# Reading a minibinder's interface with an archaeal DUF6293 protein

A tyrosine, with its broad aromatic ring, sits on a helix of our target, an archaeal DUF6293 domain-containing protein. Small hydrophobic residues follow it, and lysines and an arginine lie nearby.

Target sequence: MNQKMKEIFLNEKPVMTLVTIRKSRKEIYGSIISRKIDTTYAHAVKIISQLEDEGLIKSEKQGRKKILTLTEKGERYADLFIEMLEMFEEEEEGASEGLSLSSQGSKLSDNTL

Starting minibinder, 87 residues: SEEERIQRLFARANALFLAIIEGDDSEFTKTSNKLKASLRKISRNGKFRKIANGAIATIDSMQAAGLTDAVLGMETVILAIYKMEDQ

The binder's helices 1 and 4 meet target Y41, A42 and V45, while the loop before helix 4 reaches target R64. Every structure and every effect on binding here comes from computation, not experiment. Each variant is made from and compared with the reference, the best design so far, and its substitutions are kept only if it does better.

## 1. A37S, L72K, Y82D

What affinity change is expected from A37S, L72K and Y82D?

Result: A large decrease. Binder L72 lies against target R64, where lysine could be repelled. Aspartate removes the Y82 ring that rests on target A42 and K46, while binder A37 has no lasting contact. No reliable complex emerges, and we cannot apportion blame.

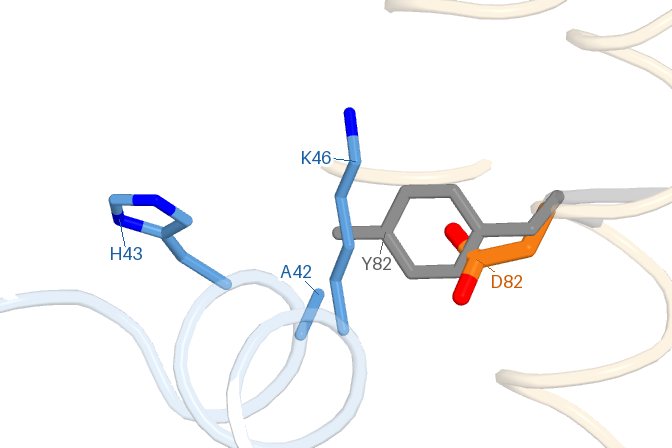
Y82D, overlaid on the earlier pose beside target A42, H43 and K46, with the old side chain gray, the new orange and target residues blue. Throughout, dashed lines are the polar contacts of just the one model drawn; the discussion ignores those that don't recur across predictions.

## 2. F17M

Does F17M make the binder bind better?

Result: No, predicted binding is far worse. In helix 1, F17 presses against target S31 and Y41; with methionine, the binder's placement becomes uncertain. In these surroundings, a flexible chain may be a poor stand-in for a flat ring.

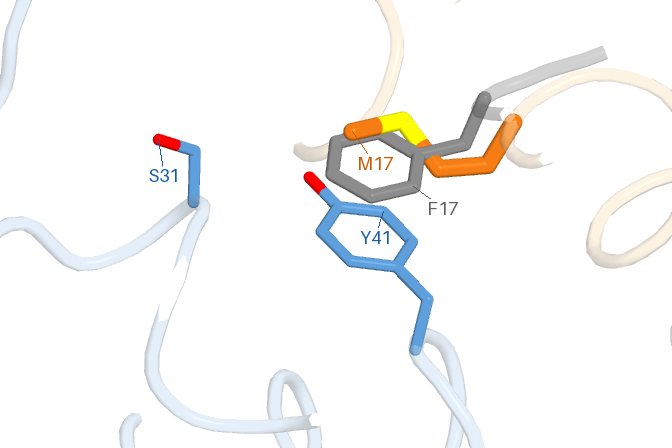
F17M beside target S31 and Y41.

## 3. N14E

Would the N14E variant lose grip on the target?

Result: Yes, its modelled grip loosens. N14, in helix 1, hydrogen-bonds to the backbone of target A42. The longer, charged glutamate may not fit this arrangement, though there is no dependable structure to check.

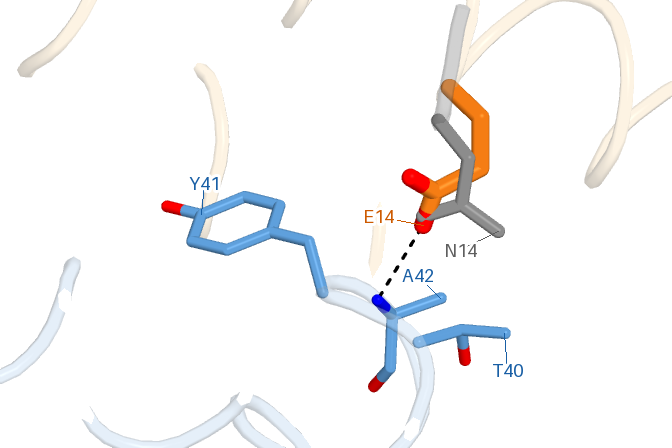
N14E beside target T40, Y41 and A42.

## 4. F10A, E75A, Y82L

Do F10A, E75A and Y82L make a stronger or a weaker candidate?

Result: Much weaker, by prediction. Binder F10 and Y82 both cover target A42, and E75 forms a salt bridge with target K66. Rings and charge disappear together, so any of these losses could explain the uncertain docking.

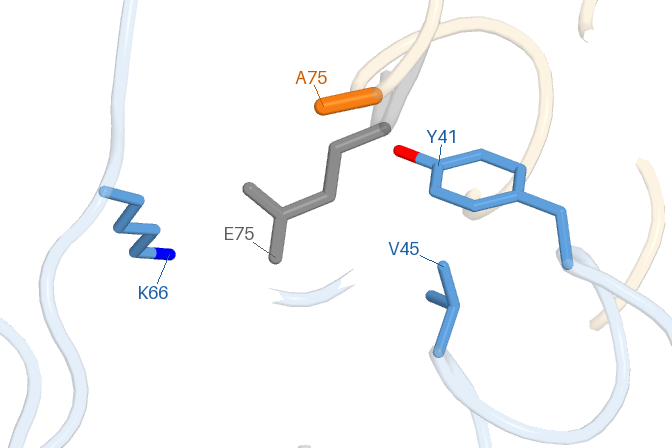
E75A, overlaid on the earlier pose, with target Y41, V45 and K66.

## 5. T68S, L72E, I78A

Do T68S, L72E and I78A undermine what the reference does well?

Result: Yes, computed binding suffers badly. Binder T68 grazes target R64, L72 leans on it, and I78 nestles among target Y41, A42 and V45. Alanine plausibly leaves a hollow there, but the variant has no trustworthy pose and isolates no cause.

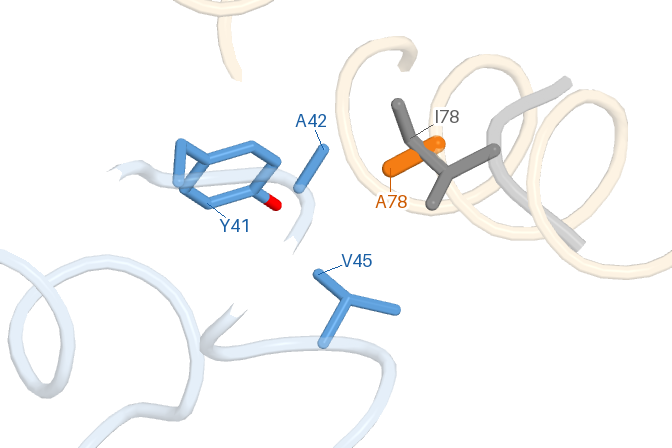
I78A among target Y41, A42 and V45.

## 6. L72H, M74N, Y82E

How would you characterise binding with L72H, M74N and Y82E?

Result: Severely impaired in the model. In helix 4, L72 contacts target R64, M74 meets target Y41, and Y82 covers target A42 and K46. The replacements are all more polar, and lost hydrophobic surface may be why no clear binding arrangement appears.

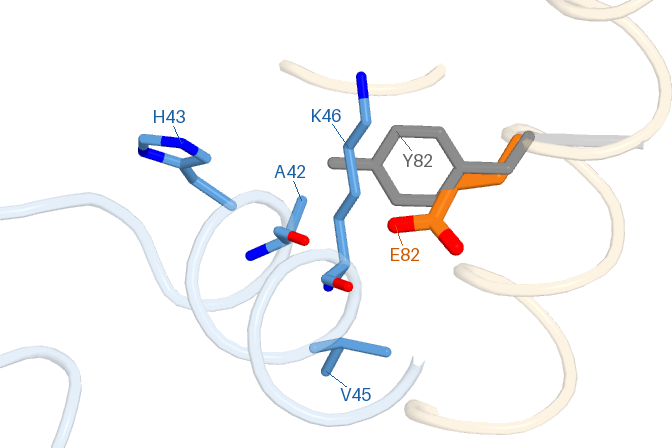
Y82E, overlaid on the earlier pose, with target A42, H43, V45 and K46.

## 7. L79H

What is the expected affinity change for L79H?

Result: None to speak of. L79, in helix 4, sits against target V45, whereas histidine only brushes V45 and S49. Close packing here seems dispensable. The starting design remains the reference.

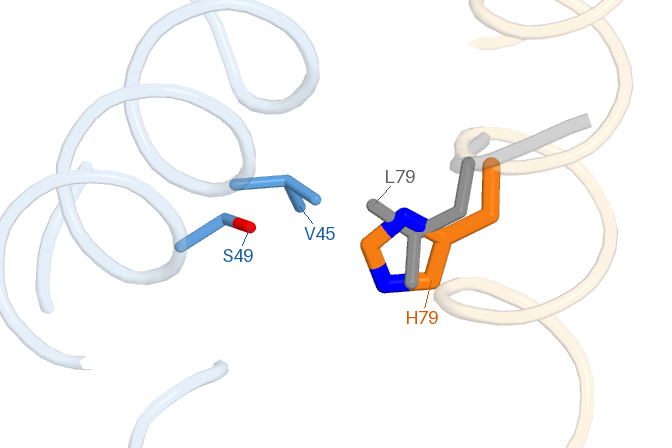
L79H beside target V45 and S49.

## 8. L79E

Does L79E improve binding?

Result: No, predicted binding falls sharply. Leucine's contact with target V45 gives way to an unresolved interface. Since histidine is tolerated, the likely trouble is a negative charge beside that hydrophobic valine.

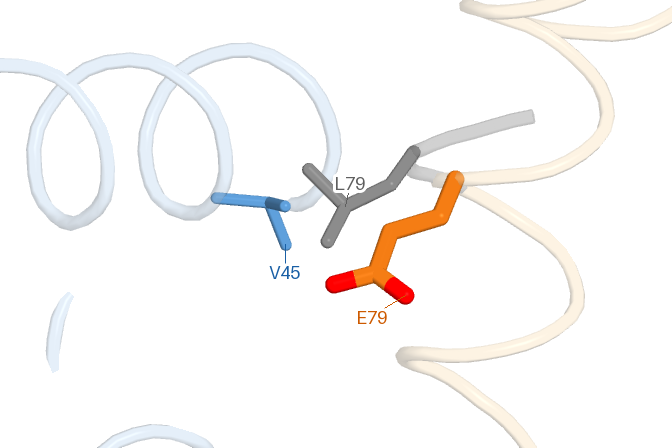
L79E beside target V45.

## 9. F17Q, M74F, L79I

Would the binder lose grip with F17Q, M74F and L79I?

Result: Yes, its computed grip loosens greatly. Binder F17 and M74 both touch target Y41; one loses a ring as the other gains one. L79I also shifts a branch point beside target V45. Without a credible complex, these effects stay entangled.

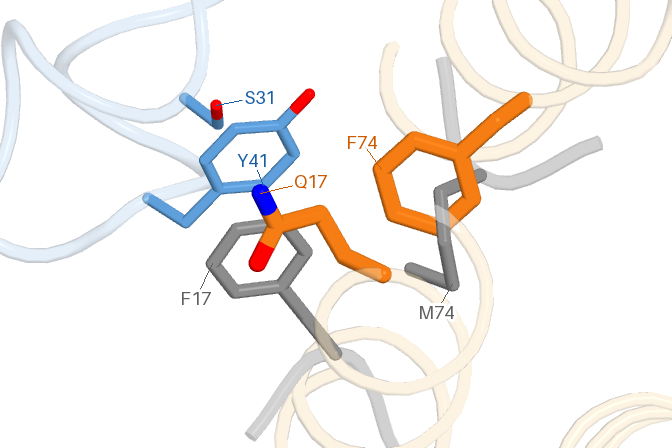
F17Q and M74F with target S31 and Y41.

## 10. F10M, F17V, M74W

Is a variant with F10M, F17V and M74W a stronger or a weaker candidate?

Result: Far weaker, the prediction suggests. Helix 1 loses the rings that meet target A42, S31 and Y41, while bulky tryptophan might crowd Y41. That is conjecture, because the variant cannot be placed reliably.

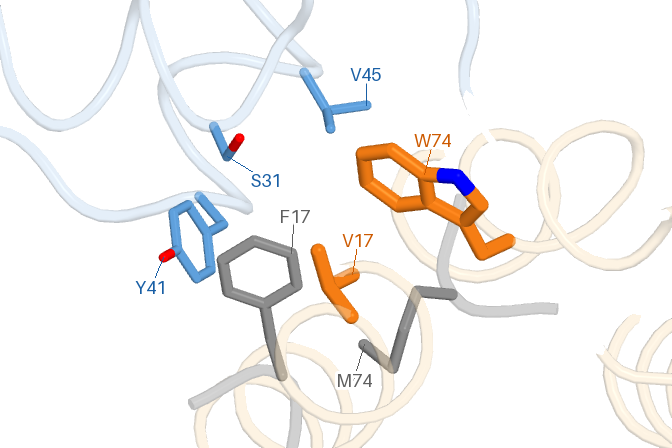
F17V and M74W with target S31, Y41 and V45.

## 11. E75K

Does E75K undermine the reference?

Result: Yes, predicted binding drops steeply. Binder E75 pairs with target K66 but also lies near the like-charged target E52. Lysine yields no settled pose, suggesting that the salt bridge matters more than relieving that repulsion.

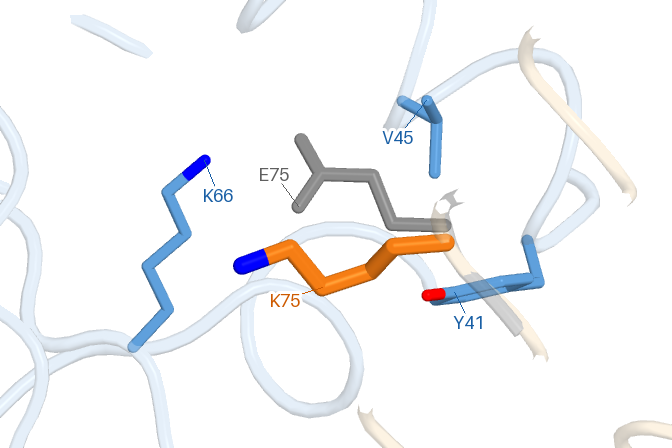
E75K, overlaid on the earlier pose, with target Y41, V45 and K66.

## 12. F10L

How would you describe the binding outcome of F10L?

Result: Improved predicted binding. Leucine only skims target A42, where phenylalanine sits firmly. Binder N14 gains a hydrogen bond to the backbone of target Y41, while F17 loses touch with target S31. Perhaps the smaller side chain lets helix 1 settle differently. F10L is carried forward in the new reference.

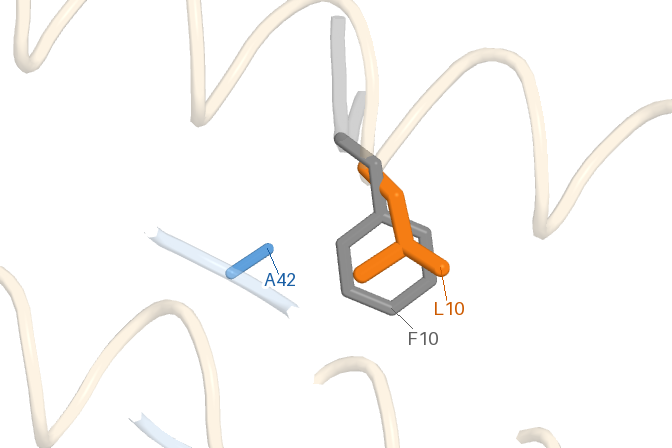
F10L beside target A42.

## 13. N14E, F17I, I21E

What affinity change is expected from N14E, F17I and I21E?

Result: Essentially none. Binder E14 trades asparagine's backbone hydrogen bonds for packing against target Y41, which I17 also meets. Position 21, previously without a steady partner, now touches target Y29 and K65 and hydrogen-bonds to S31 and, by a backbone bond, R64.

The binder shifts: I20 and L67 engage target R64, and T68 reaches target K61, but D69 and L72 release R64 and E75 stops packing against target K66. Gains and losses seem to cancel, and the reference stands.

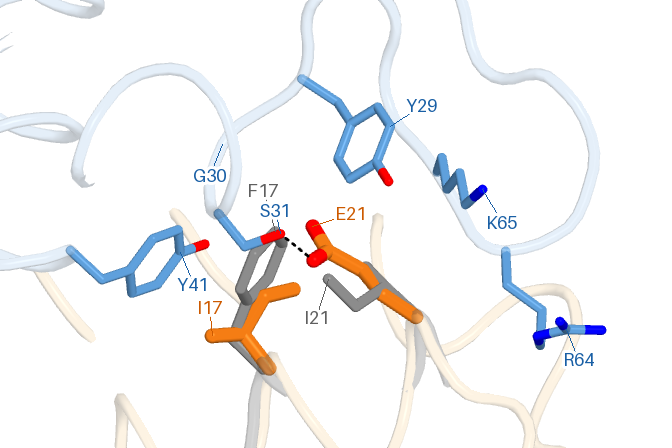
I21E and F17I, with the old binder overlaid on the new pose, near target Y29, S31, Y41, R64 and K65.

## 14. I78L

Does I78L make the binder bind better?

Result: No, modelled binding is much worse. Leucine meets target Y41, A42 and V45 just as isoleucine does, although binder N14 loses its hydrogen bond to the Y41 backbone. Side-chain shape may matter, but the contacts hardly explain so large a drop.

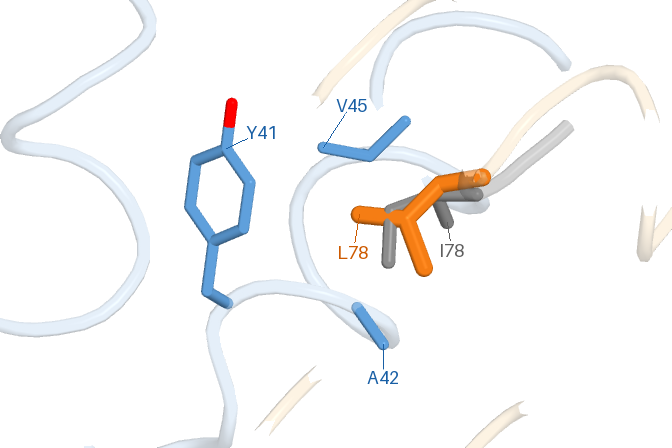
I78L among target Y41, A42 and V45.

## 15. N14D, F17M, M74A

Would N14D, F17M and M74A loosen the binder's grip?

Result: No, its predicted grip stays about the same. Binder D14 keeps the hydrogen bonds to the backbone of target Y41 and A42, and M17 still meets Y41. The pose moves: binder A74 and I78 leave Y41 as I21 arrives, and D69 and L72 switch from target R64 to K61. This rearrangement may offset the losses. Nothing is carried forward.

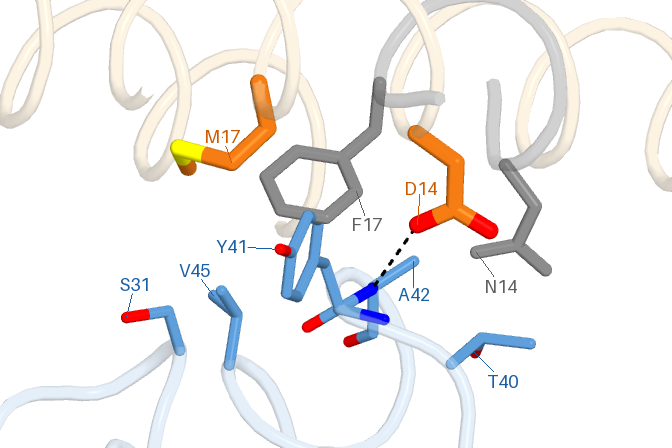
N14D and F17M with target S31, T40, Y41, A42 and V45.

## 16. I78M

Would I78M give a stronger or a weaker candidate?

Result: Much weaker, as computed. Methionine finds no convincing fit to replace isoleucine's against target Y41, A42 and V45. Taken with I78L, this suggests that hydrophobicity is not enough and that isoleucine's branching near the backbone counts.

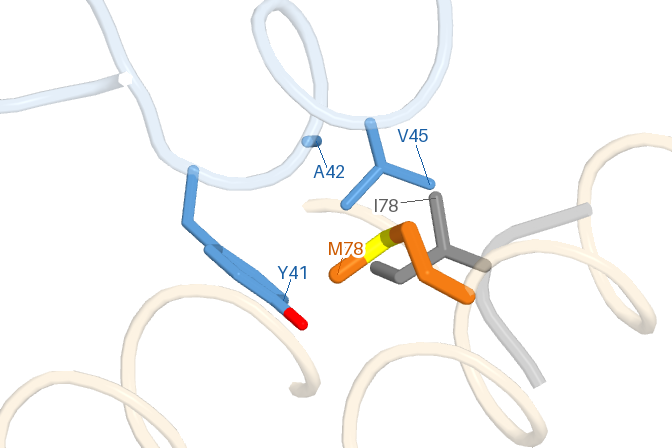
I78M among target Y41, A42 and V45.

## 17. F17M, I21Y, T68E

Do F17M, I21Y and T68E undermine what the reference does well?

Result: No, they build on it, with a large predicted gain. Binder M17 retains contact with target Y41. Where I21 has no steady partner, Y21 lies against target S31, Y41 and K65 and makes a backbone hydrogen bond to R64. In the binder's loop, E68 keeps threonine's contact with R64 and adds a salt bridge.

The binder repositions: L18 meets target Y41 as M74 leaves it, and I20 engages target R64 as D69 and L72 let go. The new ring and charge pair plausibly both help, but no substitution can take sole credit. All three are kept.

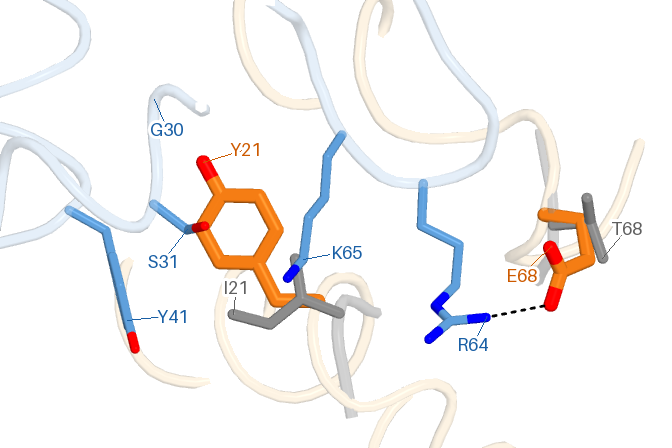
I21Y and T68E, with the old binder overlaid on the new pose, near target G30, S31, Y41, R64 and K65.

## What does this target want from a binder?

The best design carries F10L, F17M, I21Y and T68E. Its interface is confidently modelled, and its predicted binding far exceeds that of the start.

Final sequence: SEEERIQRLLARANALMLAIYEGDDSEFTKTSNKLKASLRKISRNGKFRKIANGAIATIDSMQAAGLEDAVLGMETVILAIYKMEDQ

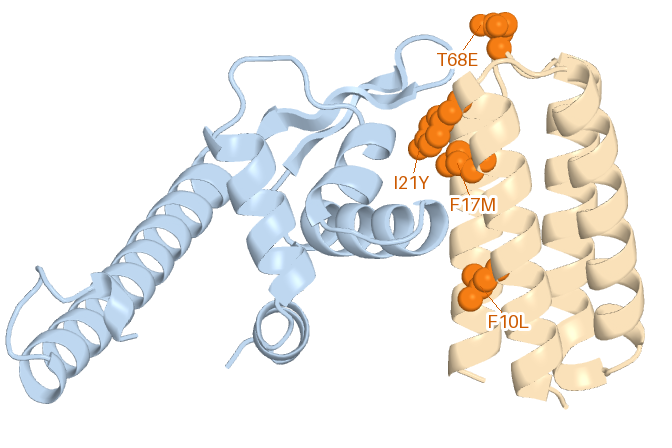
The whole final complex, with the target pale blue, the binder pale orange and side chains that differ from the start as orange spheres.

On binder helix 1, the predictions favor leucine over phenylalanine at 10, a short hydrogen-bonding side chain at 14 for the backbone of target Y41 and A42, and packing around Y41 from M17, L18 and aromatic Y21. Methionine at 17 depends on context, since it fares badly alone in the starting design.

Along helix 4, they favor isoleucine at 78 against target A42 and V45, and leucine or histidine at 79. Tyrosine at 82, beside target A42, H43 and K46, seems worth keeping, though it is never changed alone. Acidic side chains suit the target's basic patch: binder E68, D69 and E75 pair with target R64, K61 and K66, respectively.

The predictions argue against reversing the binder's charge at 75, putting glutamate at 79, or replacing I78, even with something as similar as leucine.